User: The target is a DnaA N-terminal domain-containing protein from unclassified Acidobacteriota.

Target sequence: MPAAPLYAILNSEAGGAEPSNRAMTIWDQVLDALRPKMPAEDFRRWFGATAHASDSGDQITVWVPTESIRRHIVLHYGDAIDRALAALGRQNTLVRLIVGGGDEDDEEE

Starting minibinder: SPRMRRLFYIASKNALRFNREYPDIDGQVHGEDGRMFLIIRKGNMEIIVQMQLQSEEEKEKIPELILRELQ

Predicted starting complex, target first:
Amino acid sequence: MPAAPLYAILNSEAGGAEPSNRAMTIWDQVLDALRPKMPAEDFRRWFGATAHASDSGDQITVWVPTESIRRHIVLHYGDAIDRALAALGRQNTLVRLIVGGGDEDDEEE
Amino acid sequence: SPRMRRLFYIASKNALRFNREYPDIDGQVHGEDGRMFLIIRKGNMEIIVQMQLQSEEEKEKIPELILRELQ
């Protein structure tokens, strides 16, 4: 892996720097389906800092920043995520939300 | 991957901060092909930062550099 600077910012002004047909993970597609169904502030709060980790076909793994956010997503958006996956033809795929931060300020002390 | 989890931690911490502190800024995290990105949007501006494990000094500068670019 070449040594790139930490702040190598990809500028979207050029428009052709990256093909758009490689930009979308399955989690990106789920997020796009969810975004119009809730207020923008709620989407930012609960989903903005989540990230696709892997997709094995049987299971999608997503990193979530805190246990509080993970729990909220499971409790309040589980059905919406299932519906989004079904609309994408992935109704038999499990979503696994994993807390990705080692933050000592998490709820569990 | 422990490296990817650490990159996610850095990116997500910044995204949460922007989303909480700045109502007109949309902070997102994006993971793809072993890479981790912090994406910051304000109006019609978009800043994309690829996360890399550098010094702690460089990690602490990310919010200031982003805010400067959005001015």
């Amino acid at each position: 892996m070449p040594a790139a600077p930490l702040y190598a910012i990809l500028n979207s002004e050029a428009g052709g720097a990256e093909p758009s047909n490689r930009a979308m993970t399955i989690w990106d597609q789920v997020l796009d389906a969810l975004r119009p169904k809730m207020p923008a502030e709620d989407f930012r709060r609960w989903f903005g800092a989540t990230a696709h980790a892997s997709d094995s076909g049987d299971q999608i793994t997503v990193w979530v920043p805190t246990e509080s956010i993970r729990r909220h997503i499971v409790l309040h958006y589980g059905d919406a995520i299932d519906r989004a996956l079904a609309a994408l033809g992935r109704q038999n795929t499990l979503v696994r939300l994993i807390v990705g931060g080692g933050d000592e300020d998490d709820e569990e002390e | 991957s422990p490296r990817m989890r650490r990159l996610f931690y850095i990116a997500s911490k910044n995204a949460l901060r922007f989303n909480r502190e700045y109502p007109d800024i949309d902070g997102q995290v994006h993971g793809e092909d072993g890479r981790m990105f912090l994406i910051i949007r304000k109006g019609n501006m978009e800043i994309i930062v690829q996360m890399q494990l550098q010094s702690e000094e460089e990690k602490e500068k990310i919010p200031e550099l982003i805010l400067r670019e959005l001015q």

Reply: None of these binders has been made or tested, so every structure and outcome is a prediction.

User: What does G27A do in the binder's first strand?

Reply: It is predicted to be advantageous and joins the working design. Like glycine, alanine only grazes target Gly48. Nearby, binder Ile25 and Gln28 gain hydrogen bonds to target Arg44 and Arg35, respectively. Binder Phe8 also reaches target Gly101, while binder Arg5 loses its hydrogen bond to target Val99. Alanine may help by making the strand less flexible.

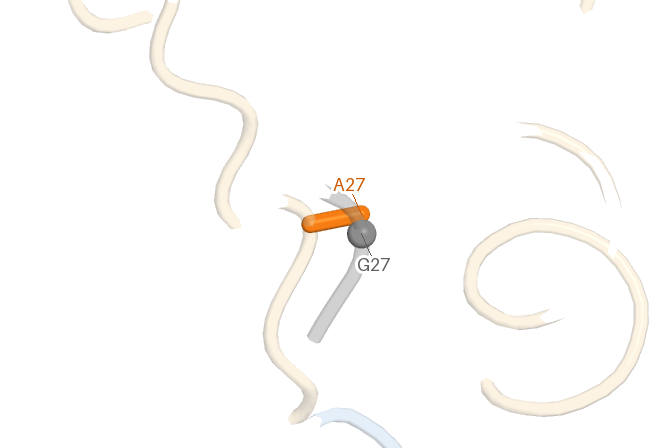
G27A, with no target residue near enough to draw; close-ups show the old side chain gray, the new orange and target residues blue. Dashes in these pictures mark polar contacts in a single prediction; the text goes by what most predictions agree on, which may be fewer bonds.

User: What about S12I, in the first helix?

Reply: It ranks far lower, so serine stays. Binder Ser12 lightly touches target Ala49 and Pro65, whereas the isoleucine variant cannot be placed reliably. A branched side chain may be too bulky here.

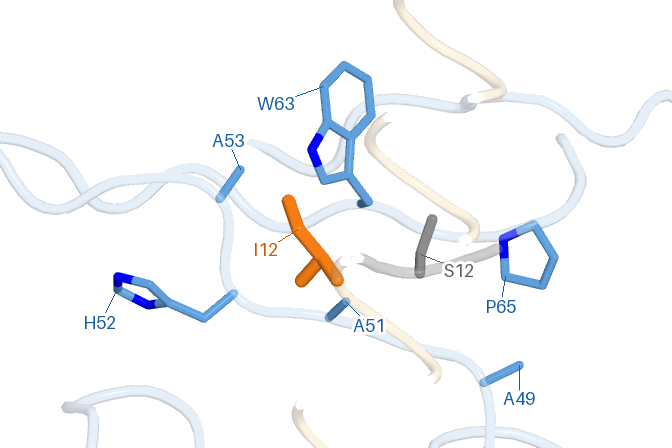
S12I with target Ala49, Ala51, Trp63 and Pro65.

User: And F37Y, in the second strand?

Reply: This is predicted to be tolerated, without benefit, and is not kept. Tyrosine rests against target Pro19, where phenylalanine has no lasting partner. Lost contacts with target Gly101 and Arg35 may offset that gain.

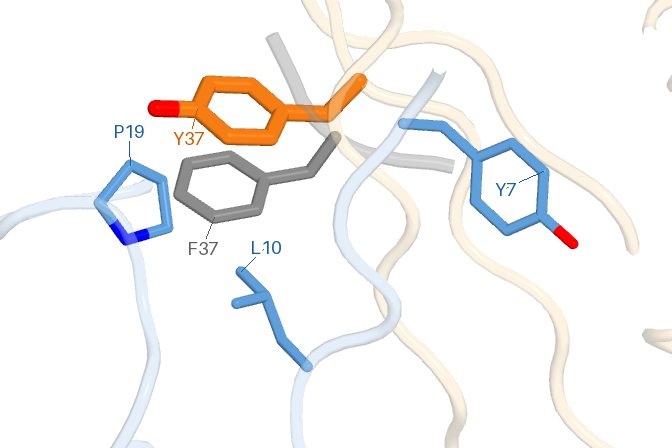
F37Y with target Tyr7, Leu10 and Pro19.

User: How does E69M fare in the second helix?

Reply: It ranks about level, leaving the working design unchanged. Glutamate makes no consistent target contact, and the nonpolar methionine merely brushes target Leu6, probably burying too little surface to matter.

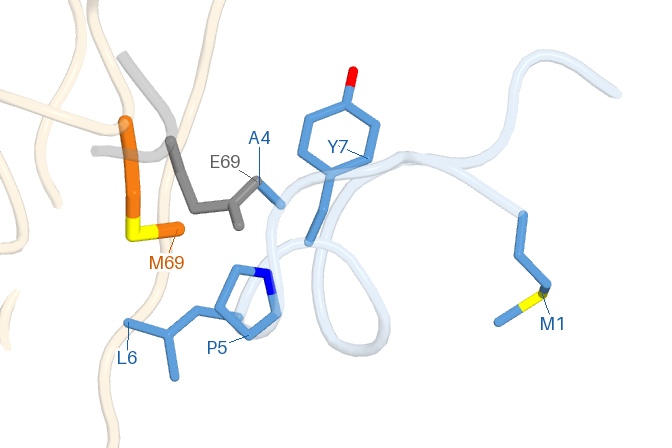
E69M with target Pro5, Leu6 and Tyr7.

User: What happens with E58F, in the same helix?

Reply: The mutation is computed to be strongly unfavorable and is dropped. Binder Glu58 has no steady target partner in the working design, and phenylalanine leaves the binding arrangement uncertain. The contacts do not explain the loss.

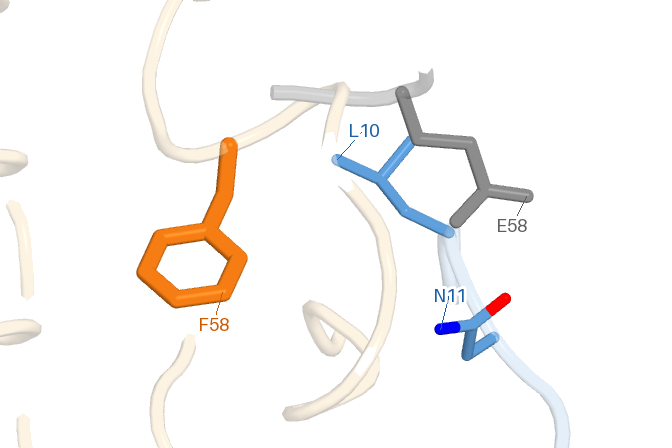
E58F laid onto the earlier design's pose, with target Leu10 and Asn11.

User: Back in the first helix, what does S12F do?

Reply: It is predicted to be very damaging, so Ser12 remains. Serine's light contact with target Ala49 and Pro65 gives way to a complex that cannot be modelled with confidence. As with isoleucine, crowding is a plausible cause.

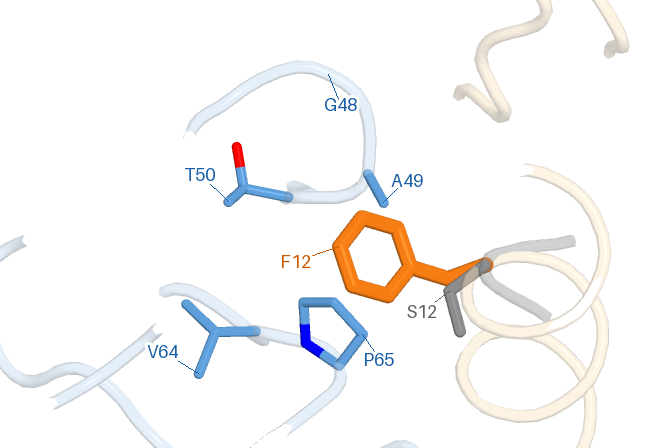
S12F laid onto the earlier design's pose, with target Ala49, Thr50 and Pro65.

User: And A15F, a turn along that helix?

Reply: This trial ranks far below the working design and is set aside. Binder Ala15 sits against target Ala49, while the phenylalanine variant finds no dependable placement. A gap that fits a methyl group probably cannot hold an aromatic ring.

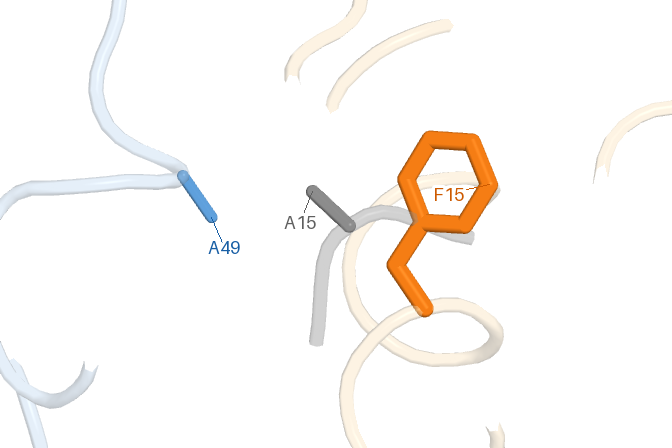
A15F laid onto the earlier design's pose, with target Ala49.

User: What comes of M45I, in the third strand?

Reply: Its computed effect is neutral, and methionine stays. Isoleucine generally suits strands, but neither side chain consistently engages the target here.

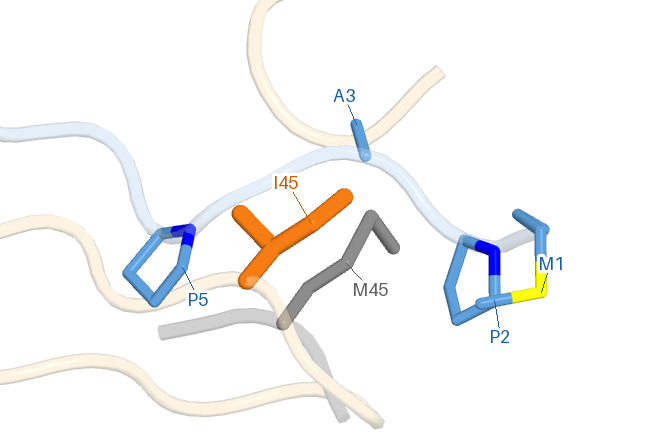
M45I with target Met1, Pro2, Ala3 and Pro5.

User: How about E32Q, in the first strand?

Reply: It ranks about the same and is not adopted. Glutamate skims target Ser20, whereas the uncharged glutamine hydrogen-bonds to the backbone of target Ala23. Meanwhile, binder Arg5 and Phe8 lose their packing against target Gly100 and Gly101, respectively, perhaps cancelling the benefit.

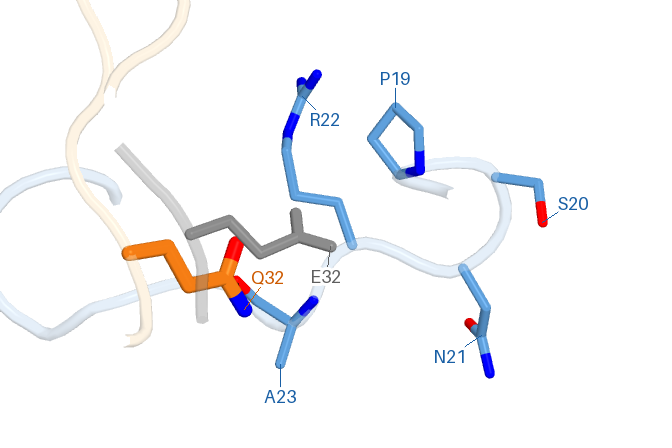
E32Q with target Ser20, Asn21, Arg22 and Ala23.

User: What does L16H do in the first helix?

Reply: Histidine is predicted to be severely damaging, so leucine is retained. Binder Leu16 lies against target Ala49 and Pro65, and the variant yields no trustworthy complex. That nonpolar patch probably suits leucine better than a polar ring.

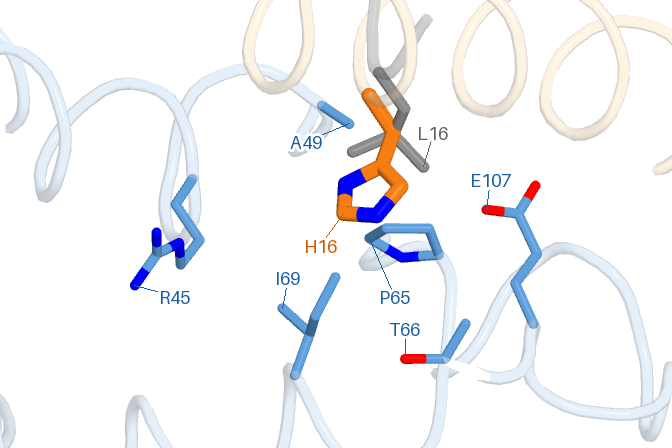
L16H with target Ala49, Pro65, Thr66 and Ile69.

User: And Q54L, in the loop after the third strand?

Reply: It ranks higher and joins G27A in the working design. Glutamine has no persistent target contact, but leucine packs against target Tyr7, whose ring offers a hydrophobic surface.

The binder also shifts. Its Glu32 now meets target Arg22 and hydrogen-bonds to the Ala23 backbone, and its Arg5 regains the bond to target Val99. Binder Phe8, Tyr9 and Ala15 lose packing against target Gly101, Gly102 and Ala49, respectively. The benefit may reflect both the new contact and the repositioning.

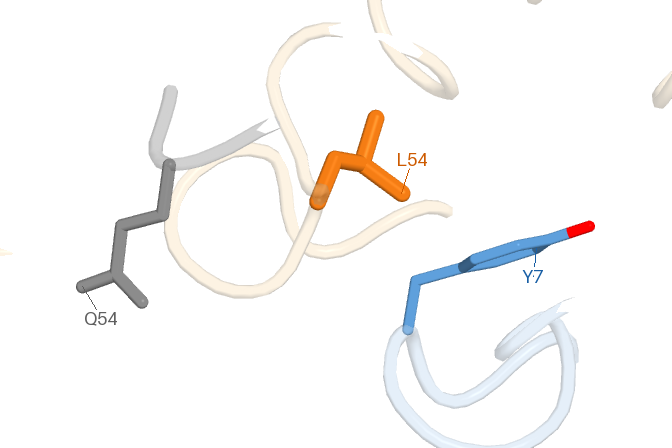
Q54L with target Tyr7, the old binder laid onto the new pose.

User: How does S12Q compare, in the first helix?

Reply: It is computed to be highly unfavorable and is discarded. Serine still brushes target Ala49 and Pro65, while glutamine leaves the binder's position unresolved. Polar, branched and aromatic replacements all fare badly, which suggests that size is the problem.

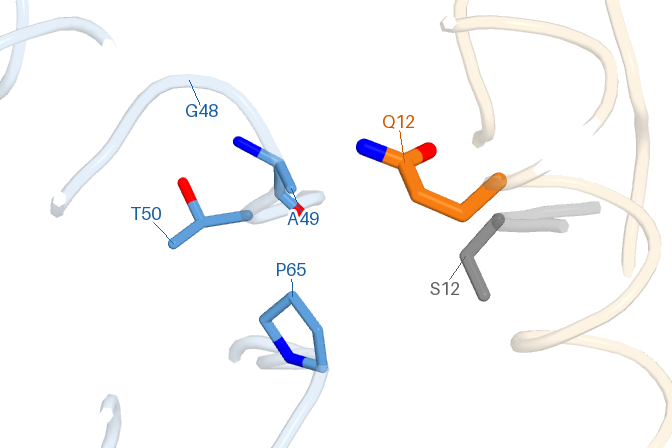
S12Q with target Gly48, Ala49, Thr50 and Pro65.

User: What about I10S, in the same helix?

Reply: This mutation is computed to be favorable and is carried forward with G27A+Q54L. Neither residue has a steady target contact, and binder Leu16 loses its packing against target Ile69, so the contacts leave the improvement unexplained.

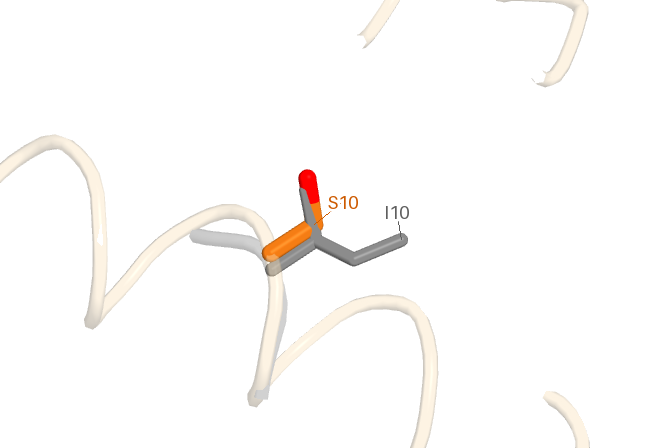
I10S, with no target residue near enough to draw.

User: What does I25L do, in the loop before the first strand?

Reply: It is predicted to be tolerated but no better, so isoleucine stays. Both residues just reach target Arg44. Elsewhere, binder Asn44 and Glu46 gain backbone hydrogen bonds with target Asn11 and Ile9, and binder Met45 meets target Leu10. Binder Leu53 loses contact with target Tyr7, possibly balancing those gains.

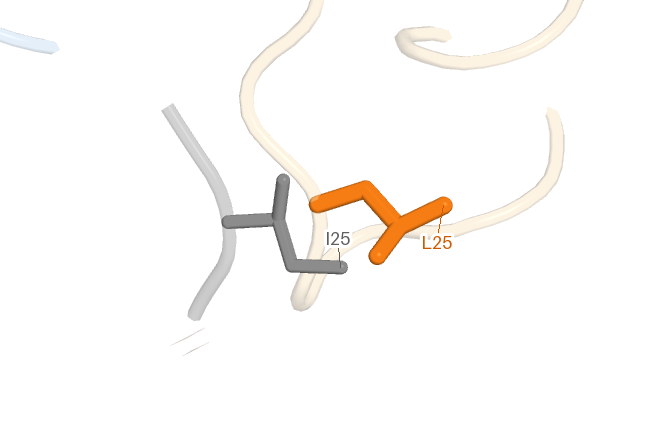
I25L, with no target residue close enough to show.

User: And F8S, in the first helix?

Reply: It ranks far lower and is rejected. Binder Phe8 nestles among target Ala49, Thr50, Ala51, Trp63, Val64, Pro65 and Gly100, and serine keeps only Trp63. Binder Ser12 and Leu16 gain contacts nearby, while binder Ile39 loses its contact with target Arg22. Removing the ring probably leaves a largely nonpolar pocket unfilled.

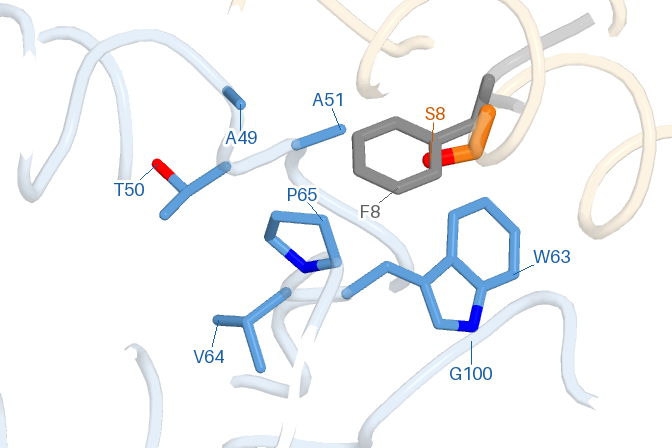
F8S with target Ala49, Thr50, Ala51, Trp63, Val64, Pro65 and Gly100.

User: How does L65M fare in the second helix?

Reply: The predicted effect is neutral, and leucine is kept. Packing against target Ile9 gives way to a glancing contact with target Leu6, suggesting that this position has some latitude between similar nonpolar side chains.

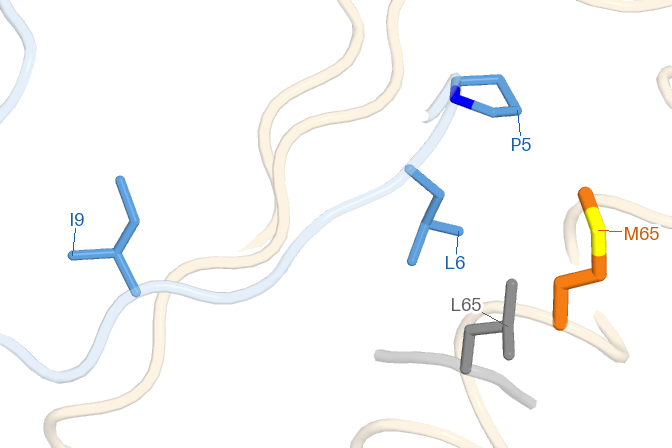
L65M with target Pro5, Leu6 and Ile9.

User: What happens with I39E, in the second strand?

Reply: It is computed to be unfavorable, so Ile39 remains. Isoleucine rests against target Arg22, and glutamate forms a salt bridge with that same residue, while binder Leu53 loses contact with target Tyr7. The charge pair may not repay the lost nonpolar packing and the cost of stripping water from glutamate.

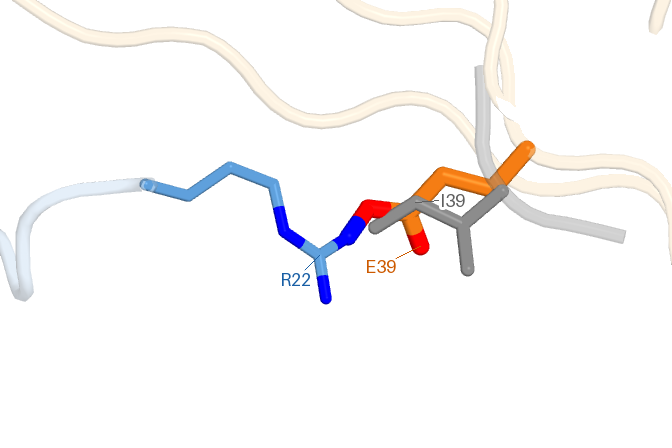
I39E with target Arg22.

User: Which design comes out best overall?

Reply: The one carrying I10S+G27A+Q54L, which ranks far higher than the start.

Final sequence: SPRMRRLFYSASKNALRFNREYPDIDAQVHGEDGRMFLIIRKGNMEIIVQMQLLSEEEKEKIPELILRELQ

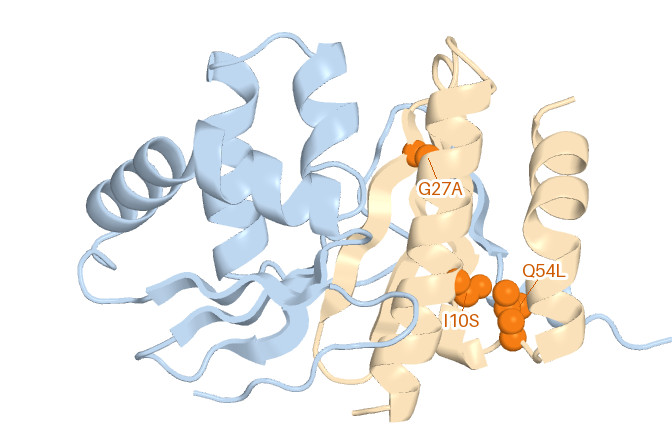
The final complex, with the target pale blue, the binder pale orange and side chains that differ from the start as orange spheres.

User: What does this target want from a binder?

Reply: The predictions favor a first helix that fits closely around target Ala49, Trp63 and Pro65. On the binder, that means a large aromatic at position 8, a nonpolar residue such as leucine at 16, and small side chains at 12 and 15. They also favor alanine over glycine at 27, serine over isoleucine at 10 for unclear reasons, and leucine at 54, which meets target Tyr7 when introduced and Ala8 in the final model.

In that confidently modelled complex, binder Asn44, Glu46, Ile48 and Gln50 pair through their backbones with target Ala14, Ser12, Leu10 and Ala8, as binder Val29 does with target Gly48. Binder His30, Glu32, Phe37 and Ile39 gather around target Arg22, with nonpolar packing preferred to a salt bridge at 39.

The predictions argue against enlarging binder positions 12 or 15, shrinking Phe8, making Leu16 or Ile39 polar, or putting phenylalanine at 58. They also give little reward to a new contact that displaces others, as with F37Y and E32Q, unless the interface benefits as a whole.